Designing a minibinder against mycothiol acetyltransferase

The target is a bacterial mycothiol acetyltransferase: MSVVLFKRYRMERKLRWLPAVPDLPPGYFWVPWDRAVLPDHAEVHYRAFSQELDAQLFPSFADYCGCQLLLQNISTSPYFLPQATWLIACATECCGTVQCSSFVAGQGTIQNVGVVPAHRGKGLGKALVLQALHAFRQLGFHRAVLEVTAENTPAYQLYQSLGFRTVQTLYRAPSP

The starting binder has 68 residues: DIMERFARALAEGNYAEMRSLFMQLYLAYRSSPSDDDEGSPETRRRKRRMQEMLQIMQAAIREYLASQ

The predicted pose of the binder on its target:
Amino acid sequence: MSVVLFKRYRMERKLRWLPAVPDLPPGYFWVPWDRAVLPDHAEVHYRAFSQELDAQLFPSFADYCGCQLLLQNISTSPYFLPQATWLIACATECCGTVQCSSFVAGQGTIQNVGVVPAHRGKGLGKALVLQALHAFRQLGFHRAVLEVTAENTPAYQLYQSLGFRTVQTLYRAPSP
Amino acid sequence: DIMERFARALAEGNYAEMRSLFMQLYLAYRSSPSDDDEGSPETRRRKRRMQEMLQIMQAAIREYLASQ
């Protein structure tokens, strides 16, 4: 029996000095968290991750119903940060999600950032991360943290470019 | 008129009401016929106008929060 382990980086960033959140490209706009948009977040999450490496680590990402349950679990947790959880939409569809919680006092966790493939390459991922970081600072937090799969080079490079630093290497087995 | 209610909420600093009005308009926007479907030209203009209103609300909320 072989055990498959995914190498992940835990990354951190201080919140004192943040770049401005970039303006979204024409036709895109922000939608703040509300329970009524839980299905929109789940749909974006599914479309962003279902064909990606993290769907092997988190099998629920490969299934819409799994994504819906995930968002329900995140959003009903006492650690959930609705103020830091955002959707990007355009006229035809929802395009991006960032989902955030705080598990440690003074620290915001970016749990997931996803952009639908058709909307990638337009700076939406950067905008989502910065929007979450600004929300953490407005909440009075001093630090942001996240985990990223080491082989997810585009995401890792994005977080590095935004001032995140790796502080720990972790190995995780796929969820059941 | 939803924009008049929003302007009042903004003048009163009522963030909860500003968010509620934004969400009401957004949900109506999302439930309206797809903008690339064969709605009439008037349907497409209406959806575009709703999007413009959402962007105005979002900008005003952002500015309000920055002033707090």
């Amino acid at each position: 029996m072989s055990v498959v382990l995914f190498k992940r980086y835990r990354m951190e960033r201080k919140l004192r000095w943040l770049p401005a959140v970039p303006d979204l490209p024409p036709g895109y706009f922000w939608v703040p968290w509300d329970r009524a948009v839980l299905p929109d977040h789940a749909e974006v999450h599914y479309r962003a991750f279902s064909q990606e490496l993290d769907a092997q680590l988190f099998p629920s990402f490969a299934d819409y119903c799994g994504c819906q349950l995930l968002l329900q679990n995140i959003s009903t947790s006492p650690y959930f940060l609705p103020q830091a959880t955002w959707l990007i939409a355009c006229a035809t569809e929802c395009c991006g999600t960032v989902q955030c919680s705080s598990f440690v006092a003074g620290q915001g966790t970016i749990q997931n950032v996803g952009v639908v493939p058709a909307h990638r390459g337009k700076g939406l991922g950067k905008a989502l991360v910065l929007q979450a970081l600004h929300a953490f600072r407005q909440l009075g937090f001093h630090r942001a943290v996240l985990e990223v799969t080491a082989e997810n080079t585009p995401a890792y490079q994005l977080y590095q470019s935004l001032g995140f630093r790796t502080v720990q290497t972790l190995y995780r087995a796929p969820s059941p | 008129d939803i924009m008049e209610r929003f302007a009042r909420a903004l003048a009163e600093g009522n963030y909860a009401e500003m968010r509620s009005l934004f969400m009401q308009l957004y949900l109506a926007y999302r439930s309206s016929p797809s903008d690339d479907d064969e709605g009439s030209p008037e349907t497409r203009r209406r959806k575009r106008r709703m999007q413009e209103m959402l962007q105005i609300m979002q900008a005003a909320i952002r500015e309000y929060l920055a002033s707090q």

All structures and outcomes here are computed predictions, and none has been tested by experiment.

If Arg62Gln goes into the binder's third helix, is the complex more or less stable than with the parent sequence, meaning the best design so far?

Prediction: About equally stable. Arg62 only grazes the target's Trp30, and glutamine only grazes the target's Gln131, so little seems at stake here, although some contacts elsewhere fade. The parent sequence stays.

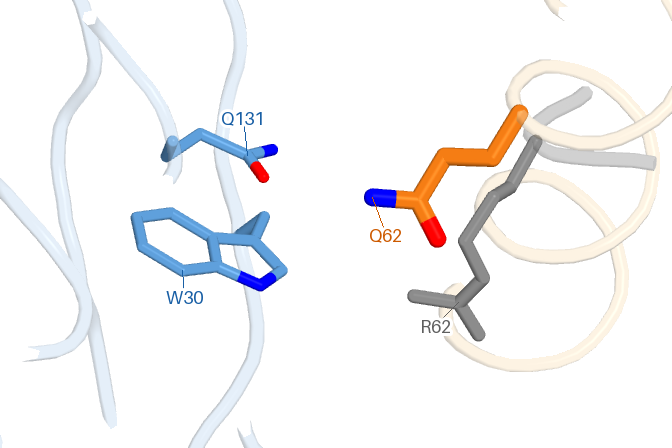
Arg62Gln beside the target's Trp30 and Gln131, with the old side chain gray, the new one orange and target residues blue. These views use one predicted model apiece and draw its polar contacts as dashes; only those that persist from model to model count as bonds in the text.

How do Leu27Phe, Tyr29Asn and Gln58Arg rate as a modification to the binder?

Prediction: Very harmful, most likely. No reliable binding arrangement emerges. In the second helix, Leu27 rests on the target's Ala36, while Tyr29 lies against its Phe29 and Ala91 and hydrogen-bonds to the Ala91 backbone. Gln58, in the third helix, bonds to the target's Trp30 backbone. Any of these could be the costly change.

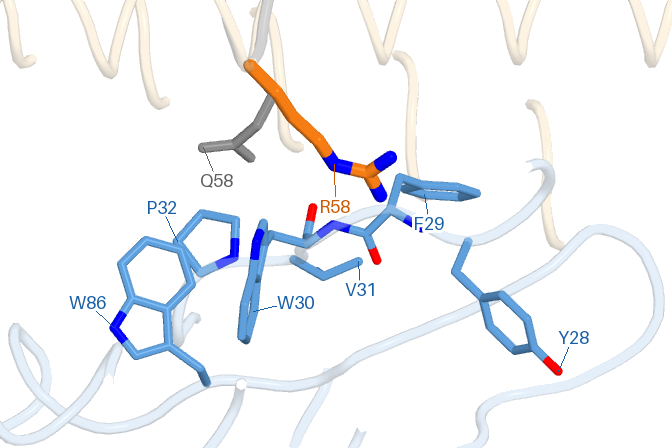
Gln58Arg laid onto the parent's pose, near target residues including Phe29, Trp30 and Pro32.

Is there any binding benefit from Phe22His?

Prediction: None. It is a severe liability, leaving no trustworthy model of the complex. Phe22, in the second helix, packs against the target's Val31 and Pro32. Histidine keeps a ring but is smaller and more polar, which suggests that this patch needs a substantial hydrophobic partner.

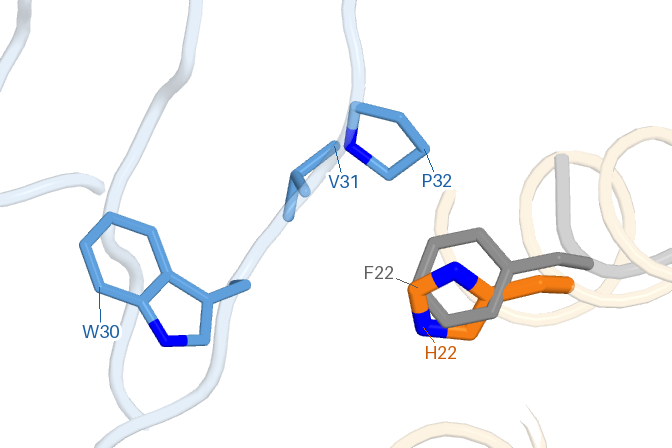
Phe22His beside the target's Trp30, Val31 and Pro32.

Should the variant with Phe22Arg, Tyr26Gly and Gln55Met be considered a downgrade from the parent sequence?

Prediction: Yes, a steep downgrade, with no convincing fit. Arginine puts charge where Phe22 meets nonpolar surface. Glycine, which tends to weaken helices, removes a tyrosine that covers the target's Phe29, Val31 and Val37 and hydrogen-bonds to its Asp40. Gln55 has only glancing contacts, so the lost rings are the likelier causes.

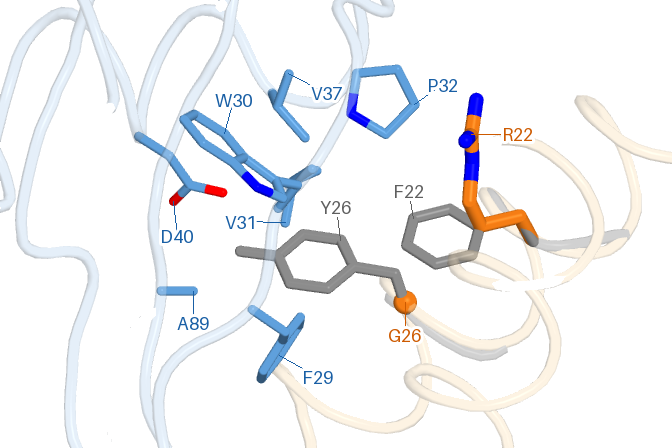
Tyr26Gly and Phe22Arg laid onto the parent's pose, near the target's Phe29, Val31, Pro32, Val37 and Asp40.

Do Tyr29Ile, Arg30Ala and Asp36Gln make a better, worse or equivalent binder?

Prediction: A much worse binder, which cannot be placed with confidence. Isoleucine lacks Tyr29's flat ring and hydroxyl, and alanine cannot replace Arg30's salt bridge to the target's Asp40. The binder's Asp36 is a loop residue without lasting target contact, making it the weakest suspect.

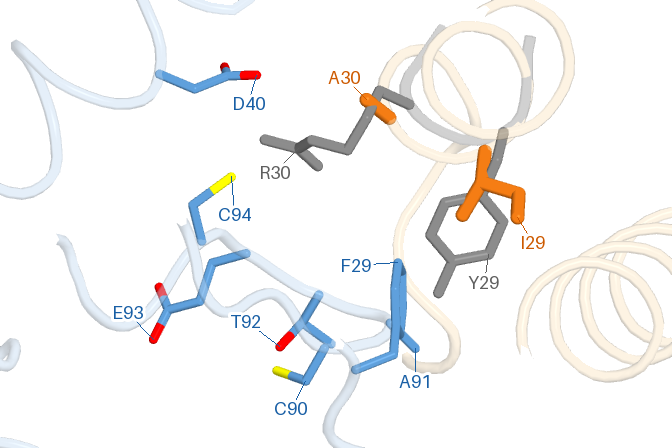
Tyr29Ile and Arg30Ala laid onto the parent's pose, near the target's Phe29, Asp40 and Ala91.

With Ala59Lys in the binder's third helix, is the complex more or less stable?

Prediction: Much more stable, and this becomes the parent sequence. Neither alanine nor lysine touches the target consistently, so direct contacts do not explain the gain. Elsewhere, the binder's Arg19 trades contacts with the target's Pro32 and Trp33 for a salt bridge to Asp34. Binder residues Met23 and Ser34 reach the target's Val37 and Thr92 respectively, while Leu27 leaves Ala36.

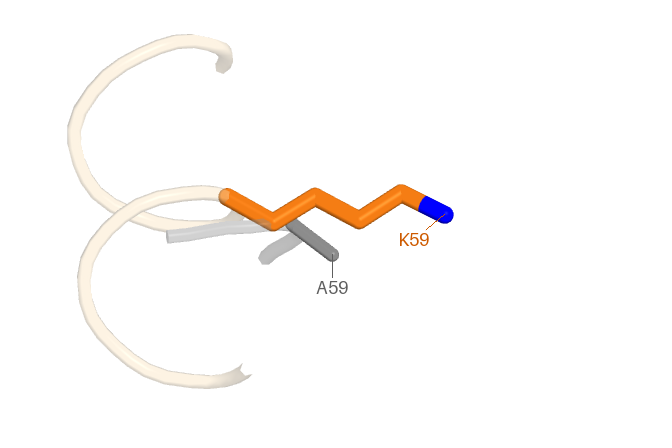
Ala59Lys, with no target residue close enough to be drawn.

How do Tyr29Met, Leu54Ser and Ser67Tyr rate for binding?

Prediction: Harmful, most likely. Tyr29 now contacts the target's Phe29, Cys90 and Ala91, whereas flexible methionine just brushes Ala91 and cannot keep the backbone hydrogen bond. In the third helix, Ser54 still meets the target's Phe29, with less nonpolar surface than leucine, and Tyr67 loses a faint contact with its Gln138. Poorer packing may be responsible.

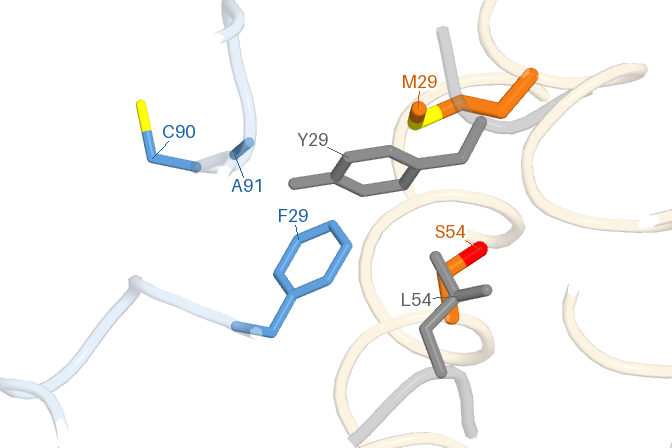
Tyr29Met and Leu54Ser beside the target's Phe29, Cys90 and Ala91.

Is there any binding benefit from Arg62Gln now that Lys59 is present?

Prediction: None. This time it is a liability. In this parent sequence, Arg62 lies against the target's Trp30 and Trp86 and hydrogen-bonds to its Gln131. The shorter glutamine keeps the bond but loses both tryptophans, and the binder's Leu65 also leaves Trp86. A previously neutral substitution seems to cost more once there is packing to lose.

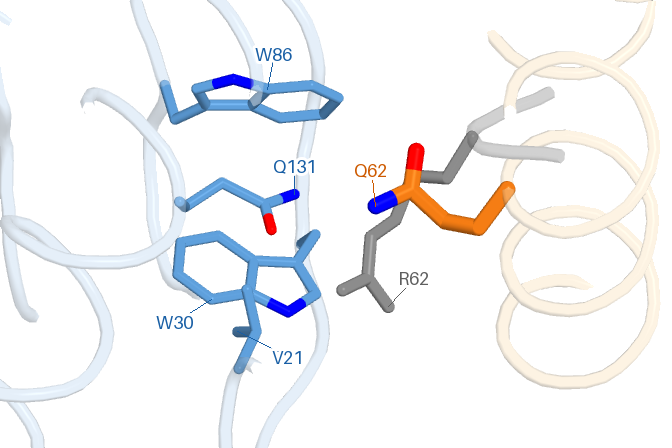
Arg62Gln among the target's Val21, Trp30, Trp86 and Gln131.

Is the variant with Phe22Arg, Tyr29Leu and Gln55Leu a downgrade?

Prediction: Yes, a large one. The binder settles in a different orientation, where Arg22 forms salt bridges with the target's Asp40 and Glu43 in place of packing on Val31 and Pro32. Neither leucine holds a contact, so Gln55's bond to the target's Tyr28 backbone goes too. The new charge pairs apparently cannot repay what is lost.

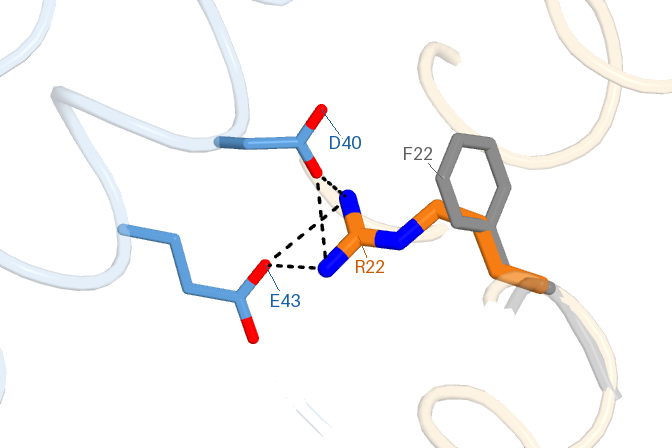
Phe22Arg beside the target's Asp40 and Glu43, with the old binder laid onto the new pose.

Do Phe22Glu, Tyr29Asn and Leu54Ile give a better, worse or equivalent binder?

Prediction: A far worse binder, without a dependable docking position. Glutamate brings charge to the target's Val31 and Pro32, asparagine removes Tyr29's ring, and isoleucine reshapes the contact with the target's Phe29. The result fits a need for hydrophobicity at binder position 22, though this trial cannot isolate it.

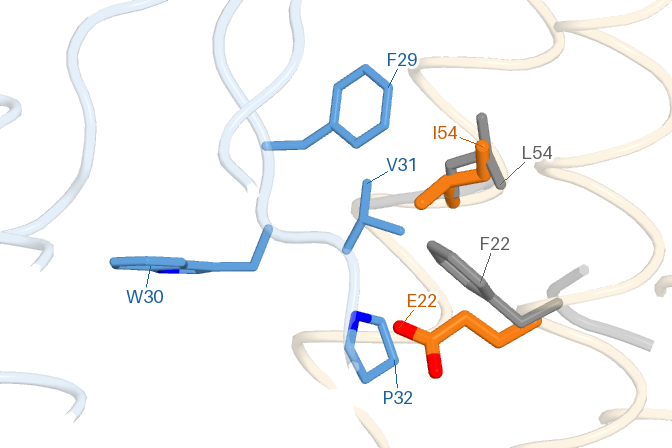
Phe22Glu and Leu54Ile beside the target's Phe29, Trp30, Val31 and Pro32.

If Arg62Val, Leu65Gln and Gln68Leu go in near the binder's C-terminus, is the complex more or less stable?

Prediction: Less stable. Valine gives up Arg62's tryptophan packing and hydrogen bond, merely skimming the target's Gln131. Gln65 exchanges leucine's contact with the target's Trp86 for a backbone hydrogen bond to Gln138, which position 68 grazes before and after. Uncovering the tryptophans is a plausible cost.

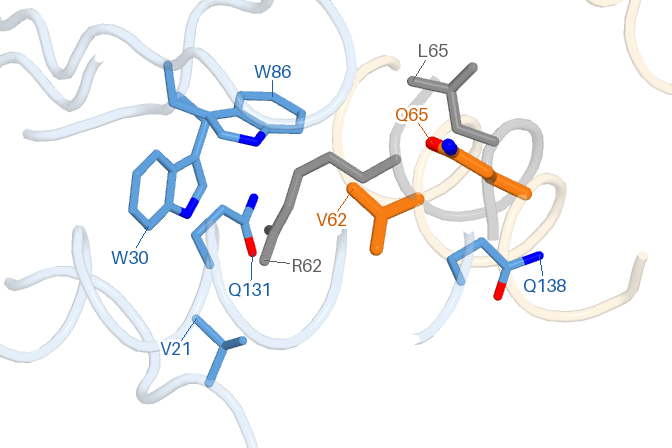
Arg62Val and Leu65Gln near the target's Trp30, Trp86, Gln131 and Gln138.

How do Tyr29His, Arg30Lys and Leu54Met rate for binding?

Prediction: Harmful, most likely. Lys30 preserves the salt bridge to the target's Asp40, and Met54 still packs against its Phe29. His29 retains only packing with the target's Ala91, and the binder's Lys47 loses its hold on that residue. Thinner coverage of this target loop may explain the decline.

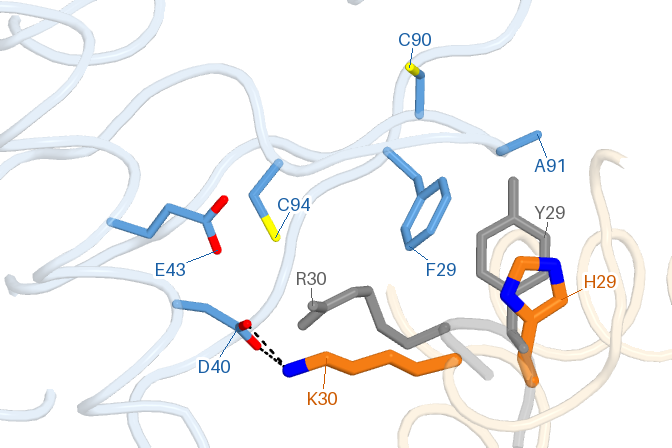
Tyr29His and Arg30Lys near the target's Phe29, Asp40, Glu43 and Ala91.

Is there any binding benefit from Arg30Asn, Arg62Asn and Ala66Gly?

Prediction: None. They are a major liability, and no credible complex forms. Short, neutral asparagines replace arginines that reach the target's Asp40 on one side and its tryptophans and Gln131 on the other. Glycine may also loosen the helix end, where Ala66 makes a backbone hydrogen bond with the target's Gln138.

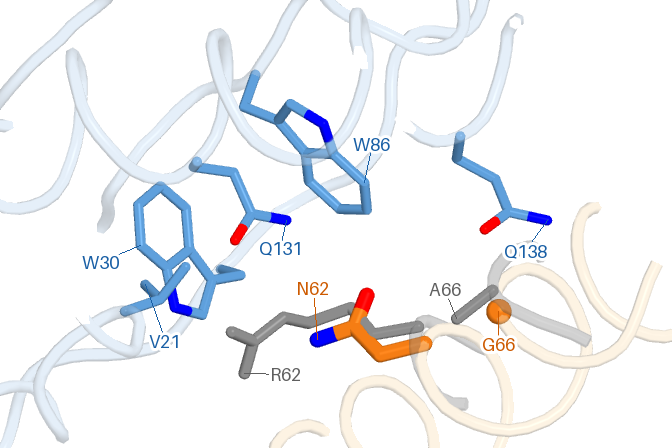
Arg62Asn and Ala66Gly laid onto the parent's pose, near the target's Trp30, Trp86, Gln131 and Gln138.

Should the variant with Tyr26Leu, Tyr29Met and Ile61Glu be considered a downgrade?

Prediction: Yes, a severe one, with the binder's placement left uncertain. Leucine and methionine remain hydrophobic but cannot supply the tyrosines' rings or hydrogen bonds to the target's Asp40 and Ala91. Glu61 adds charge where isoleucine lightly touches the target's Pro32. Hydrophobicity alone may be insufficient at the tyrosine positions.

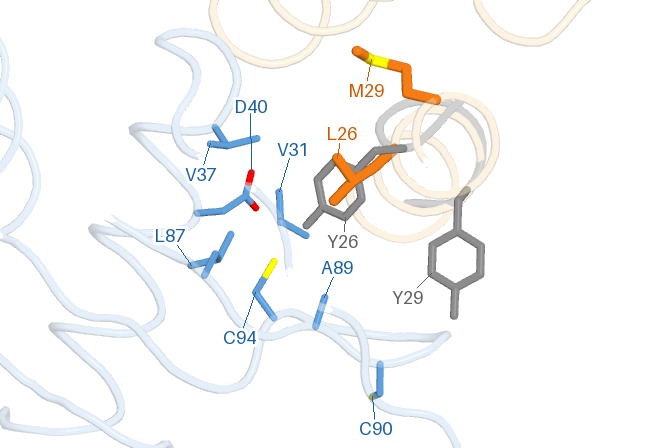
Tyr26Leu and Tyr29Met near the target's Val31, Val37, Asp40 and Cys90.

Do Tyr26Thr, Arg30Ala and Arg62Met make a better, worse or equivalent binder?

Prediction: A much worse binder, again with no reliable fit. Tyr26 and Arg30 both engage the target's Asp40. Threonine is probably too short to do so, and alanine has no charge. Methionine also lacks the polar tip with which Arg62 bonds to the target's Gln131.

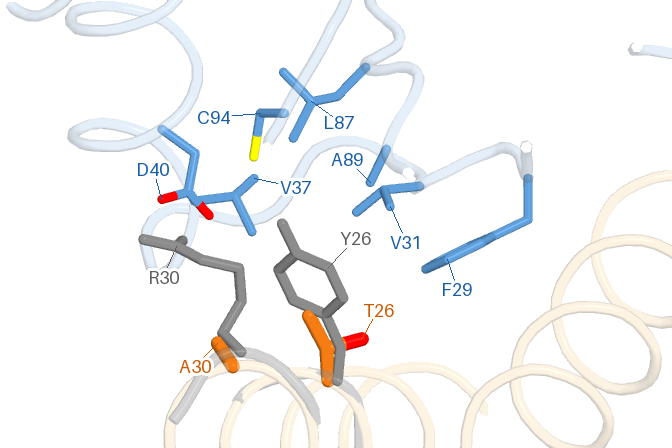
Tyr26Thr and Arg30Ala laid onto the parent's pose, near the target's Phe29, Val31, Val37 and Asp40.

With Gln51His, Gln58Ser and Arg62Gln along the binder's third helix, is the complex more or less stable?

Prediction: Much more stable, and all three pass into the parent sequence. His51 keeps glutamine's bond to the target's Gly27 backbone and extends its packing from Phe29 to Gly27 and Ala91. Ser58 trades packing on the target's Trp30 for a bond to its backbone and contact with Phe29. Gln62 holds the target's Trp30 and Gln131 but not Trp86. Since Arg62Gln alone is unfavorable in this background, the gain probably comes from the other substitutions or the combination, perhaps through a closer fit along the target's strand.

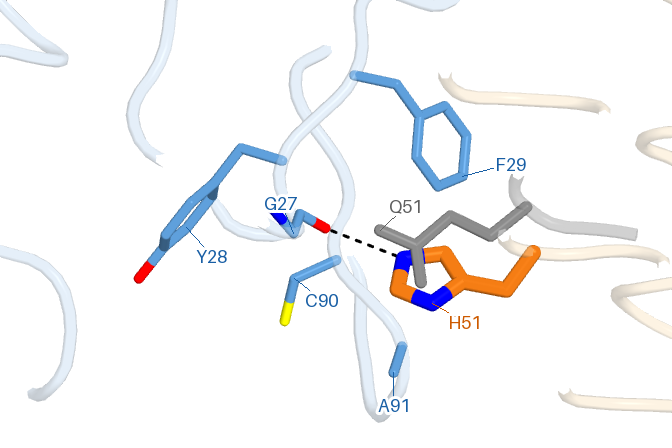
Gln51His beside the target's Gly27, Phe29 and Ala91.

How do Met23Ile, Tyr29Phe and Ser31Ala, in the binder's second helix, rate for binding?

Prediction: Beneficial, most likely, and all three are kept. Ile23 packs against the target's Pro32 and Asp34, as methionine does. The binder's new Phe29 loses the hydrogen bond to the target's Ala91 but still packs there and regains the target's Phe29, suggesting that the hydroxyl is dispensable. Ala31, like serine, makes no lasting contact but may favor the helix. No substitution can be credited alone.

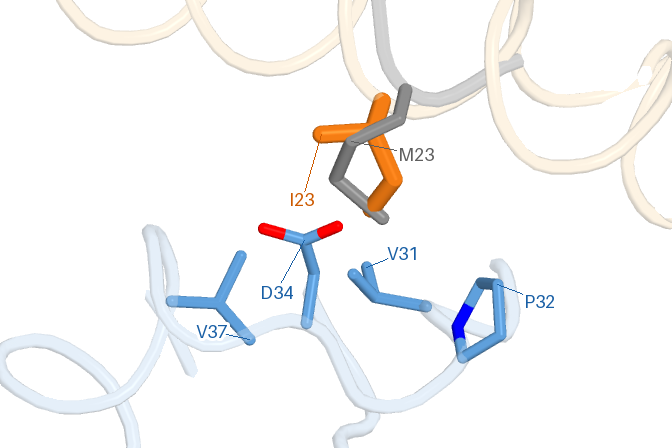
Met23Ile beside the target's Val31, Pro32, Asp34 and Val37.

This is the best design overall, predicted to bind far better than the start, with a confidently modelled interface: DIMERFARALAEGNYAEMRSLFIQLYLAFRASPSDDDEGSPETRRRKRRMHEMLQIMSKAIQEYLASQ

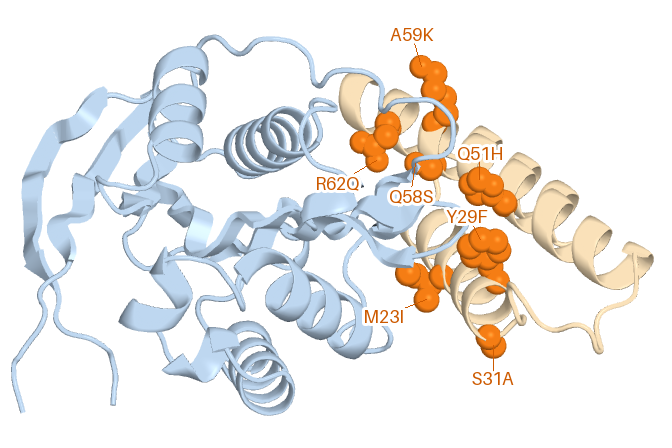
The whole final complex, with the target pale blue, the binder pale orange and side chains that differ from the start as orange spheres.

The predictions favor hydrophobic cover for the target's strand from Phe29 to Pro32. The binder's Phe22 and Tyr26 supply it, supported by Ile23, Leu54 and a large aromatic ring at position 29. They also favor pairing with the target's acidic residues: Tyr26 and Arg30 with Asp40, Arg30 with Glu43, and Arg19 with Asp34. Lys59, the only substitution to help on its own, pairs with the target's Asp23 in the final model, though that contact is absent when it first appears.

Along the third helix, the favored design uses polar His51, Gln55 and Ser58 to bond to the target's backbone at Gly27 and Trp30, Gln62 to reach its Gln131, and nonpolar Leu65 to cover its Trp86. The predictions argue most directly against polar or charged residues at binder position 22. Removing the rings at 26 or 29, or the positive charge at 30, also looks risky, although that evidence comes from combined substitutions.